User: What surface does the binder cover on this target, a minor capsid protein from Ligilactobacillus? Here are the sequences.

Target: MDLTEMLATKINEMQNLPYPCVINYLSENEGLAIYPVVGSATEFADWAGNLTKNIKYEIQMRGTDPQLCINTMWRIASMLDSLEKLDSKNGSYIFQDLNIDNEPSLTDADTSGHFQYTLGFSVQIYQTKGMLNNG

Starting binder: MKERVLAGFEKAEIVEIKSIEPKGSSIEIETIIPEKNVRVIANFAKKLSGRYRANVQVFDLDSGMQLEVEVFREDTLDEAIDEALEFLQ

Computed backbone of the complex, before any changes:
């Protein structure tokens, strides 16, 4: 399932990002990352094996300029919150909806002057039995 | 937001309301439309833009199959409720 890759691609299409968005990796010093997180669930399943799922993500940004970090994270949150479509490249899911669960906020600060900001969101997808068998 | 969603759905005679609950910052209402043999899960939330989003999922009561999904984005909560109810007609 290529949902995480499609999300990262969509974020990296934004203009003037200070850092590329990387999957599952945030530099100790500065960077931007997307993570699948706990709490993802199958919301519905039918007798034919089709699934409606809610997939949970965090985006984390780290840097030394807190204003740049929070402004960038709000731009990302606003772009994601506006998404109506996010097609799979390999037909492994059907996008249905995206919701911001946690607005951007400061979640860590170290003694070296680095700040970490986090936002959380979830994606509603549909997967037929055929998509699951062919993925 | 809960009271307005409930009031809107209570006026629609085709639906039987099964529950209405907060779900985070959103409101989720579960109904049945007996004449169509469907369960409907509708979720209402205010988006970051300030618009209201209605997410309407329609399931066959017997099989559980998702028959339809539609997402509406409107300037007011009342408009989002009206679009959701019109879709269910």
């Amino acid at each position: 399932m290529d949902l995480t890759e499609m999300l990262a691609t969509k974020i990296n299409e934004m203009q003037n990002l200070p850092y590329p968005c990387v999957i599952n990796y945030l530099s100790e010093n500065e960077g931007l990352a997307i993570y699948p997180v706990v709490g993802s669930a199958t919301e519905f399943a039918d007798w034919a094996g089709n699934l409606t799922k809610n997939i949970k993500y965090e985006i984390q940004m780290r840097g030394t300029d807190p204003q740049l970090c929070i402004n960038t994270m709000w731009r990302i949150a606003s772009m994601l919150d506006s998404l109506e479509k996010l097609d799979s490249k390999n037909g492994s899911y059907i996008f249905q909806d995206l919701n911001i669960d946690n607005e951007p906020s400061l979640t860590d600060a170290d003694t070296s002057g680095h700040f970490q900001y986090t936002l959380g969101f979830s994606v509603q997808i549909y997967q037929t039995k055929g998509m699951l068998n062919n993925g | 937001m809960k009271e307005r969603v409930l009031a809107g759905f209570e006026k629609a005679e085709i639906v039987e309301i099964k529950s209405i609950e907060p779900k985070g910052s959103s409101i989720e209402i579960e109904t049945i439309i007996p004449e169509k043999n469907v369960r409907v899960i509708a979720n209402f939330a205010k988006k970051l833009s300030g618009r209201y989003r209605a997410n309407v999922q329609v399931f066959d009561l017997d099989s559980g199959m998702q028959l339809e999904v539609e997402v509406f984005r409107e300037d007011t909560l009342d408009e989002a409720i009206d679009e959701a109810l019109e879709f269910l007609q």

Reply: This 89-residue minibinder lies across several target strands and the end of a helix, a surface mixing acidic, polar and aromatic side chains. Every structure and binding outcome here is computed, not measured.

User: The binder's Lys47 forms a salt bridge with target Asp81 and a hydrogen bond to the Leu98 backbone. Does Lys47→His lose or gain affinity?

Reply: It loses a great deal of predicted affinity. Histidine still touches Asp81 but makes neither bond, probably because it is shorter and mostly uncharged. The starting design remains the reference.

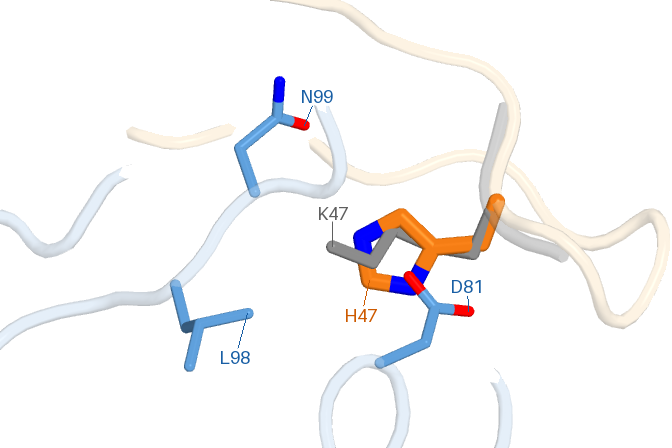
Lys47→His near target Asp81, Leu98 and Asn99, with the old side chain gray, the new one orange and target residues blue. Only one of the repeated predictions is pictured each time, with dashes for its possible hydrogen bonds; a bond that most other predictions lack is treated as absent in the text.

User: Binder Met65 rests against target Asp46, and binder Val69 against target Gln96. Do Met65→Arg and Val69→Ile together compromise binding?

Reply: No, they strengthen predicted binding, and this mutant becomes the reference. Both residues keep their partners, while binder Gln57 gains a hydrogen bond to target Gln124. Arginine may suit the acidic neighborhood, but the changes arrive together, so neither earns the credit.

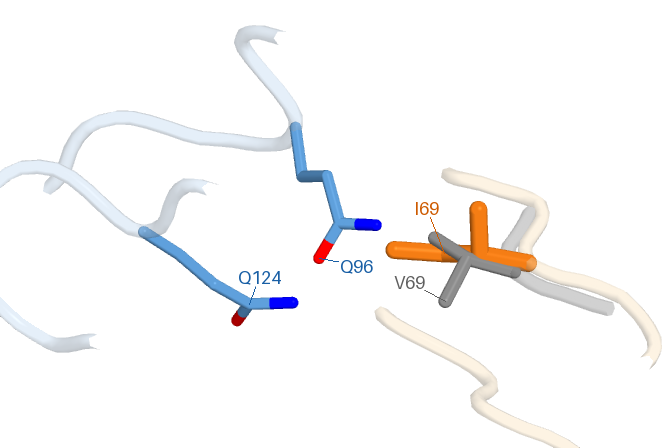
Val69→Ile beside target Gln96 and Gln124.

User: Binder Leu48 touches target Trp74, Ala77 and Asp81, and its backbone bonds to Asp81. Which way does affinity move with Leu48→Ser?

Reply: Upward, in the prediction, so Ser48 joins the reference. Serine keeps the backbone bond, adds a side-chain hydrogen bond to Asp81 and touches target Ser78. The binder shifts, bringing its Ser49 against target Ser82 and its Arg51 against target Glu84. A small polar residue seems to let this loop settle against the helix.

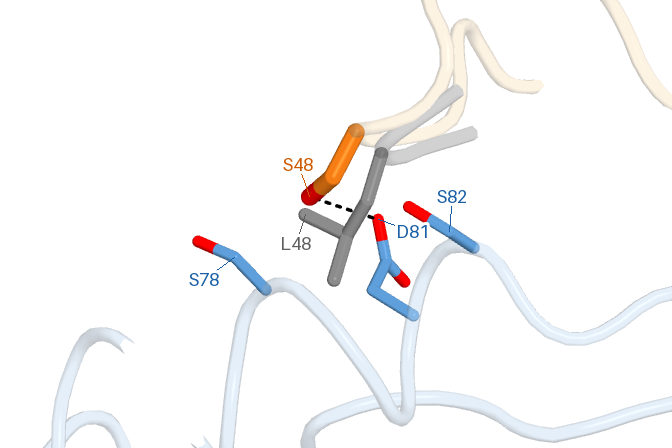
Leu48→Ser by target Ser78, Asp81 and Ser82, with the old binder laid onto the new pose.

User: Binder Arg53 pairs with target Asp97 and bonds to Asn99, while binder Asn55 hydrogen-bonds to Asp97 and Gln124. Would Arg53→Lys with Asn55→Asp strengthen the grip?

Reply: No, the modelled grip is far weaker. Lysine preserves arginine's contacts, but Asp55 loses the asparagine's bonds and puts a negative charge near Asp97. That repulsion is the likelier cause, though neither change is tested alone.

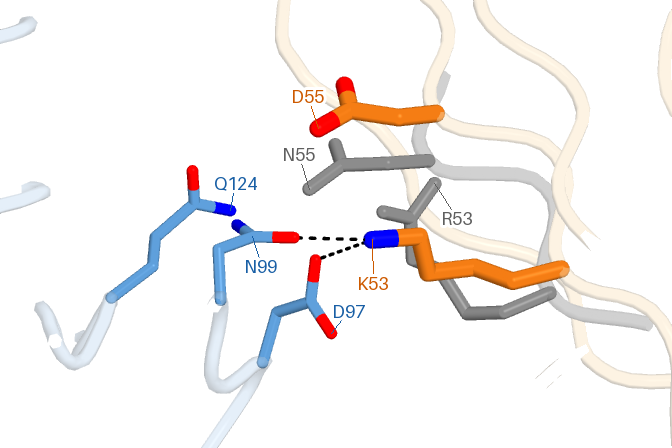
Arg53→Lys and Asn55→Asp facing target Asp97, Asn99 and Gln124.

User: Binder Arg73 leans on target Glu84 and bonds to the backbones of Glu84 and Gln96. Is Arg73→Tyr bad news?

Reply: No, it is neutral news for predicted binding, and the reference keeps arginine. Tyrosine retains the Glu84 contact and the Gln96 bond, and trades the Glu84 backbone bond for one to target Asp97. Positive charge appears dispensable here.

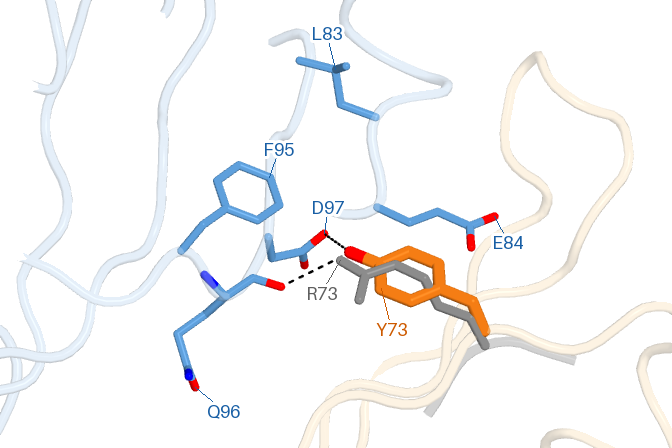
Arg73→Tyr among target Glu84, Gln96 and Asp97.

User: How would binding shift if Arg73→Tyr came with Ile69→Val, at the binder position touching target Gln96?

Reply: It is not expected to shift much, so the reference stands. Valine still touches Gln96, and tyrosine makes the same contacts as before. Isoleucine's extra carbon seems to matter little, hinting that Arg65 supplied the earlier gain.

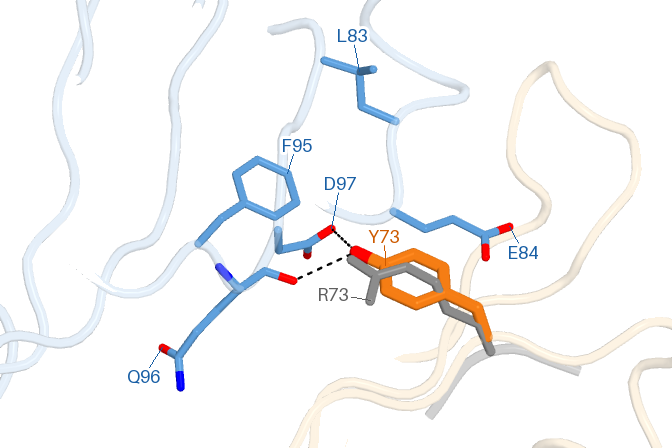
Arg73→Tyr, in the mutant also carrying Ile69→Val, near target Glu84, Gln96 and Asp97.

User: Binder Val71 also sits against target Gln96. Does Val71→Ala lose or gain affinity?

Reply: It loses heavily in the prediction. The mutant has no reliably modelled placement on the target, so its contacts cannot be read. Valine's branched side chain may fill space at the interface or steady its own strand.

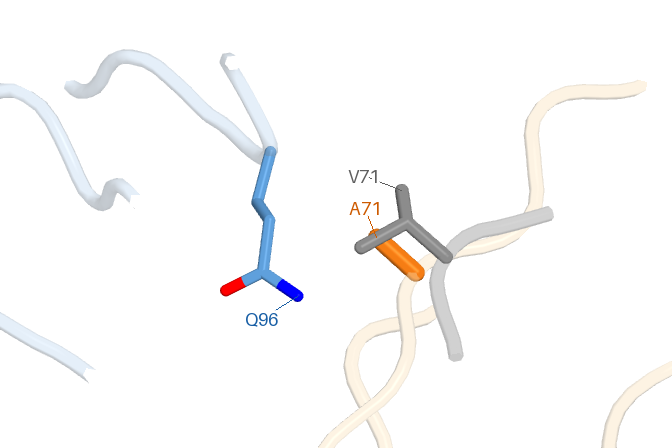
Val71→Ala beside target Gln96.

User: Binder Ser48 bonds to target Asp81, Ile69 touches Gln96, and Arg73 bonds to the target backbone. Do Ser48→Lys, Ile69→Asn and Arg73→His compromise binding?

Reply: Yes, predicted binding is badly compromised. Lys48 loses the side-chain bond to Asp81, Asn69 leaves Gln96 for a bond to target Gln124, and His73 touches Glu84 without either backbone bond. Any of these could contribute.

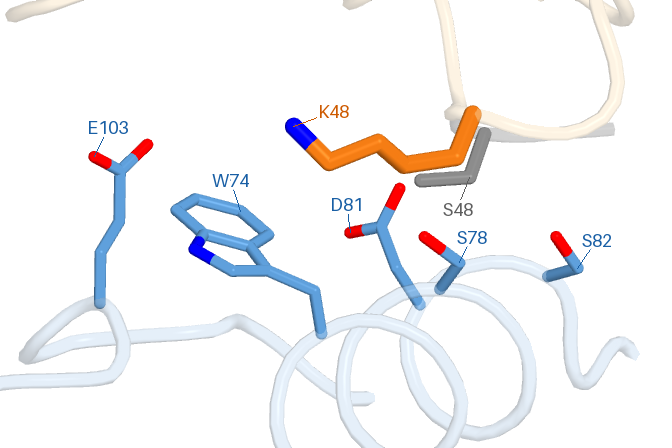
Ser48→Lys near target Ser78, Asp81 and Ser82.

User: Binder Lys46 only grazes target Asp81. Where does affinity go with Lys46→Tyr plus Arg73→Lys, at the position bonding to target Glu84 and Gln96?

Reply: Sharply downward, as modelled. Tyr46 remains peripheral, and Lys73 keeps the Glu84 bond but loses the one to Gln96. Binder Ser49 also loses its bond to target Ser82. Tyr73 reaches the Gln96 backbone while lysine and histidine do not, so that bond may matter, although both losses come with other changes.

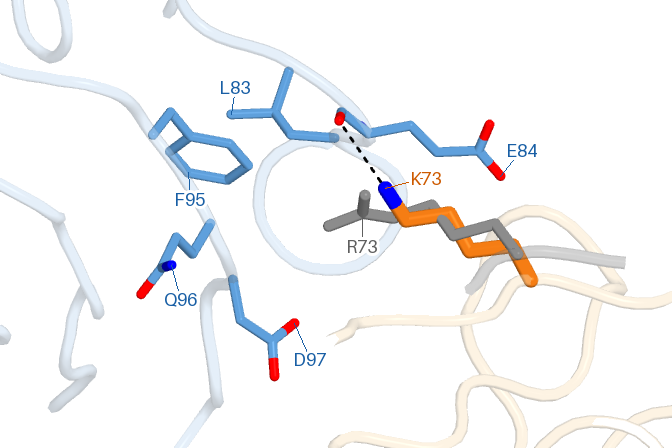
Arg73→Lys near target Glu84, Gln96 and Asp97.

User: Would Arg53→Tyr strengthen the grip? The binder's arginine has that salt bridge to target Asp97 and hydrogen bond to Asn99.

Reply: No, the predicted grip weakens greatly. Tyrosine lies against Asp97 but makes neither bond. Binder Lys47 abandons target Asp81 for Asp97 and Asn99, which suggests that these acidic sites each need their own positive partner.

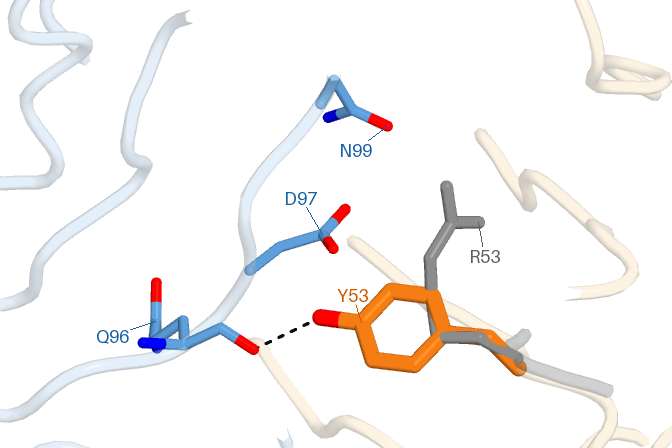
Arg53→Tyr facing target Gln96, Asp97 and Asn99.

User: Binder Arg51 forms a salt bridge with target Glu84. Is Arg51→Asn bad news?

Reply: Yes, predicted binding suffers. Asparagine manages a hydrogen bond to Glu84, but a short neutral side chain apparently cannot replace the charge pairing and close contact.

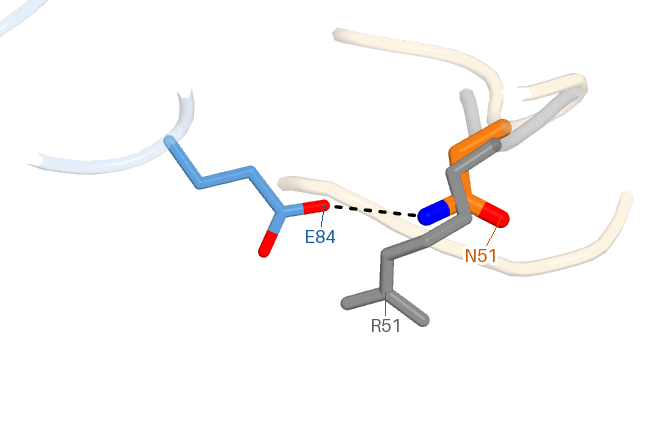
Arg51→Asn beside target Glu84.

User: Binder Ser49 touches target Ser82 and bonds to it through its own backbone, Asp60 has no lasting target contact, and Ile69 touches target Gln96. How would binding shift with Ser49→Asn, Asp60→Gln and Ile69→Val?

Reply: It is predicted to strengthen, and all three enter the reference. Asn49 keeps serine's contacts and adds hydrogen bonds to the Ser82 backbone and Glu84. Gln60 brushes target Trp47, Val69 makes only light contacts, and binder Lys47 gains a bond to target Asn99. The new bonds and the removal of a negative charge could both help, but their shares are unknown.

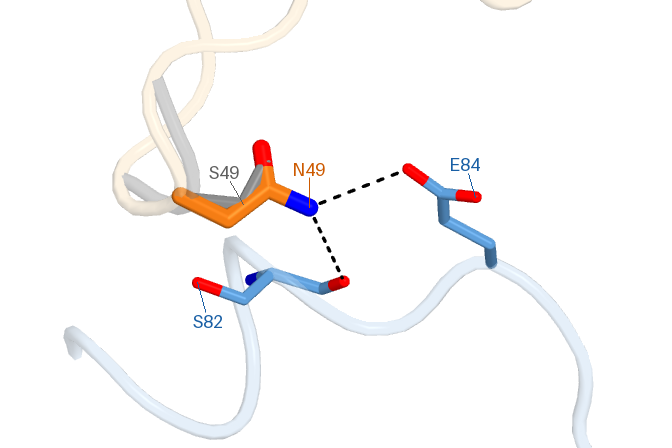
Ser49→Asn against target Ser82 and Glu84.

User: Binder Gln66 touches target Phe44, bonds to Thr52 and pairs backbone to backbone with Ala45. Does Gln66→Ser lose or gain affinity?

Reply: It loses predicted affinity. Serine keeps only the Phe44 contact. It is probably too short to reach Thr52, and the loop may then sit less well against Ala45.

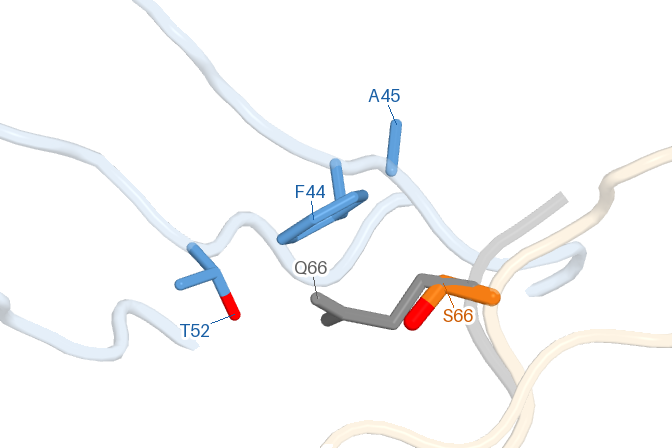
Gln66→Ser near target Phe44, Ala45 and Thr52.

User: Binder Lys47 now engages target Asp81, Leu98 and Asn99, and binder Phe59 rests on target Phe44. Do Lys47→Ile and Phe59→His compromise binding?

Reply: Yes, severely, according to the prediction. Ile47 hardly reaches Asp81, the binder shifts, and its Asn49 loses the bonds to target Ser82. His59 still meets Phe44. Given the Lys47→His result, losing the lysine is the likelier cause.

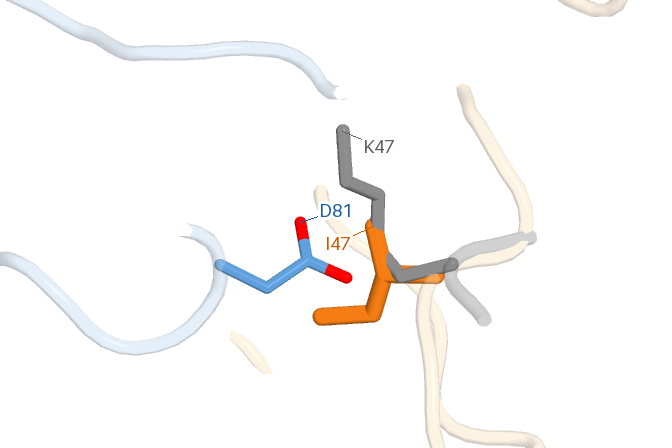
Lys47→Ile near target Asp81, with the old binder laid onto the new pose.

User: Which way does affinity move with Asn55→Arg, replacing the binder residue that hydrogen-bonds to target Asp97 and Gln124?

Reply: Steeply downward, in the model. Arginine merely lies against Gln124 and forms no salt bridge with Asp97. Since aspartate also loses these bonds, the site seems to need a compact neutral amide.

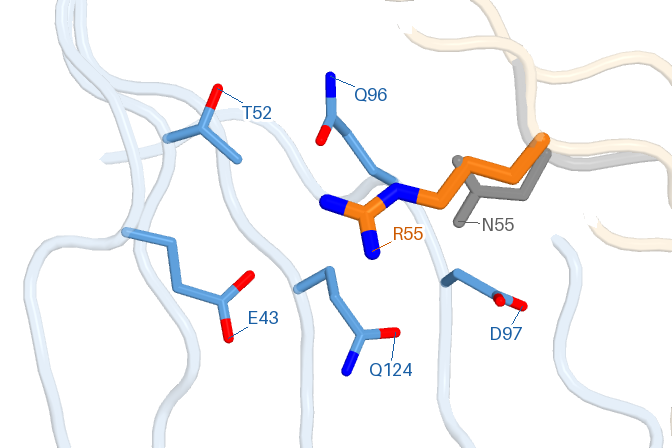
Asn55→Arg among target Gln96, Asp97 and Gln124.

User: Binder Ser48 bonds to target Asp81, while binder Gln60 and Leu67 skim target Trp47. Would Ser48→Glu, Gln60→Val and Leu67→Asn strengthen the grip?

Reply: No, the computed grip weakens. Glu48 loses the side-chain bond and brings a negative charge close to Asp81, while Val60 and Asn67 make no steady target contact. Repulsion is plausible, but it is not isolated.

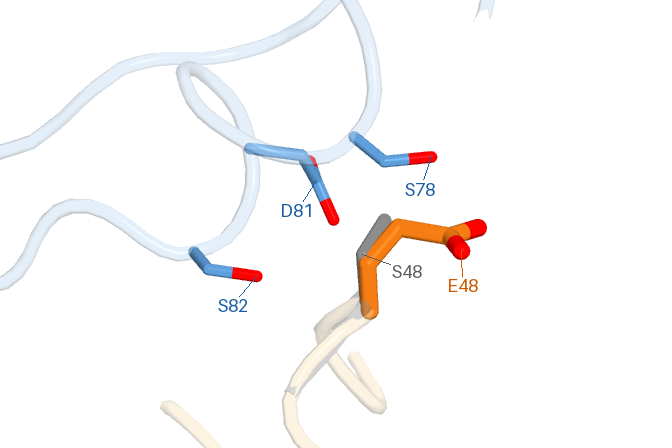
Ser48→Glu beside target Ser78, Asp81 and Ser82.

User: Which design comes out best overall?

Reply: The one carrying Leu48→Ser, Ser49→Asn, Asp60→Gln and Met65→Arg, with position 69 back at valine. It is predicted to bind far better than the start, with a confidently modelled interface.

Final binder: MKERVLAGFEKAEIVEIKSIEPKGSSIEIETIIPEKNVRVIANFAKKSNGRYRANVQVFQLDSGRQLEVEVFREDTLDEAIDEALEFLQ

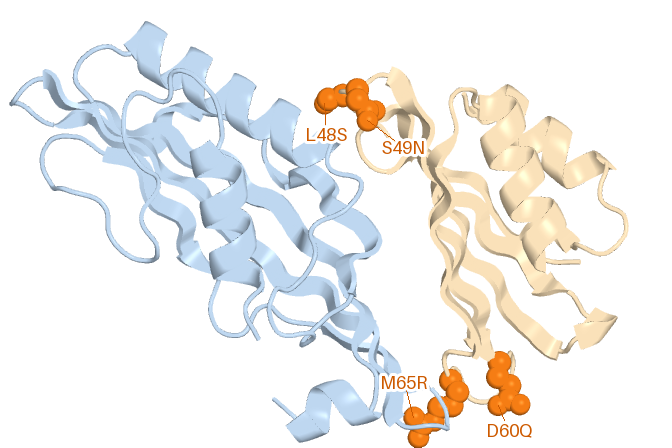
The final complex, with the target pale blue, the binder pale orange and side chains that differ from the start as orange spheres.

User: What does this target want from a binder?

Reply: The predictions favor positive partners for its acidic residues: binder Lys47 for target Asp81, Arg51 for Glu84 and Arg53 for Asp97. Around these they favor compact hydrogen-bonding side chains, with binder Ser48 and probably Asn49 at the helix end, and Asn55 between target Asp97 and Gln124.

Binder Gln66 supplies the reach to target Thr52, and Val71 the bulk against Gln96. The best design also keeps Phe59 on target Phe44 and Arg65 on Trp47, though neither is tested alone. Binder position 73 accepts arginine or tyrosine, both of which reach the Gln96 backbone, and position 69 accepts valine or isoleucine.

The predictions argue against removing the salt bridges, shortening binder residues 66 or 71, and probably placing acids beside target Asp81 or Asp97. They also discourage arginine at binder position 55: positive charge seems to help only where it can reach its partner.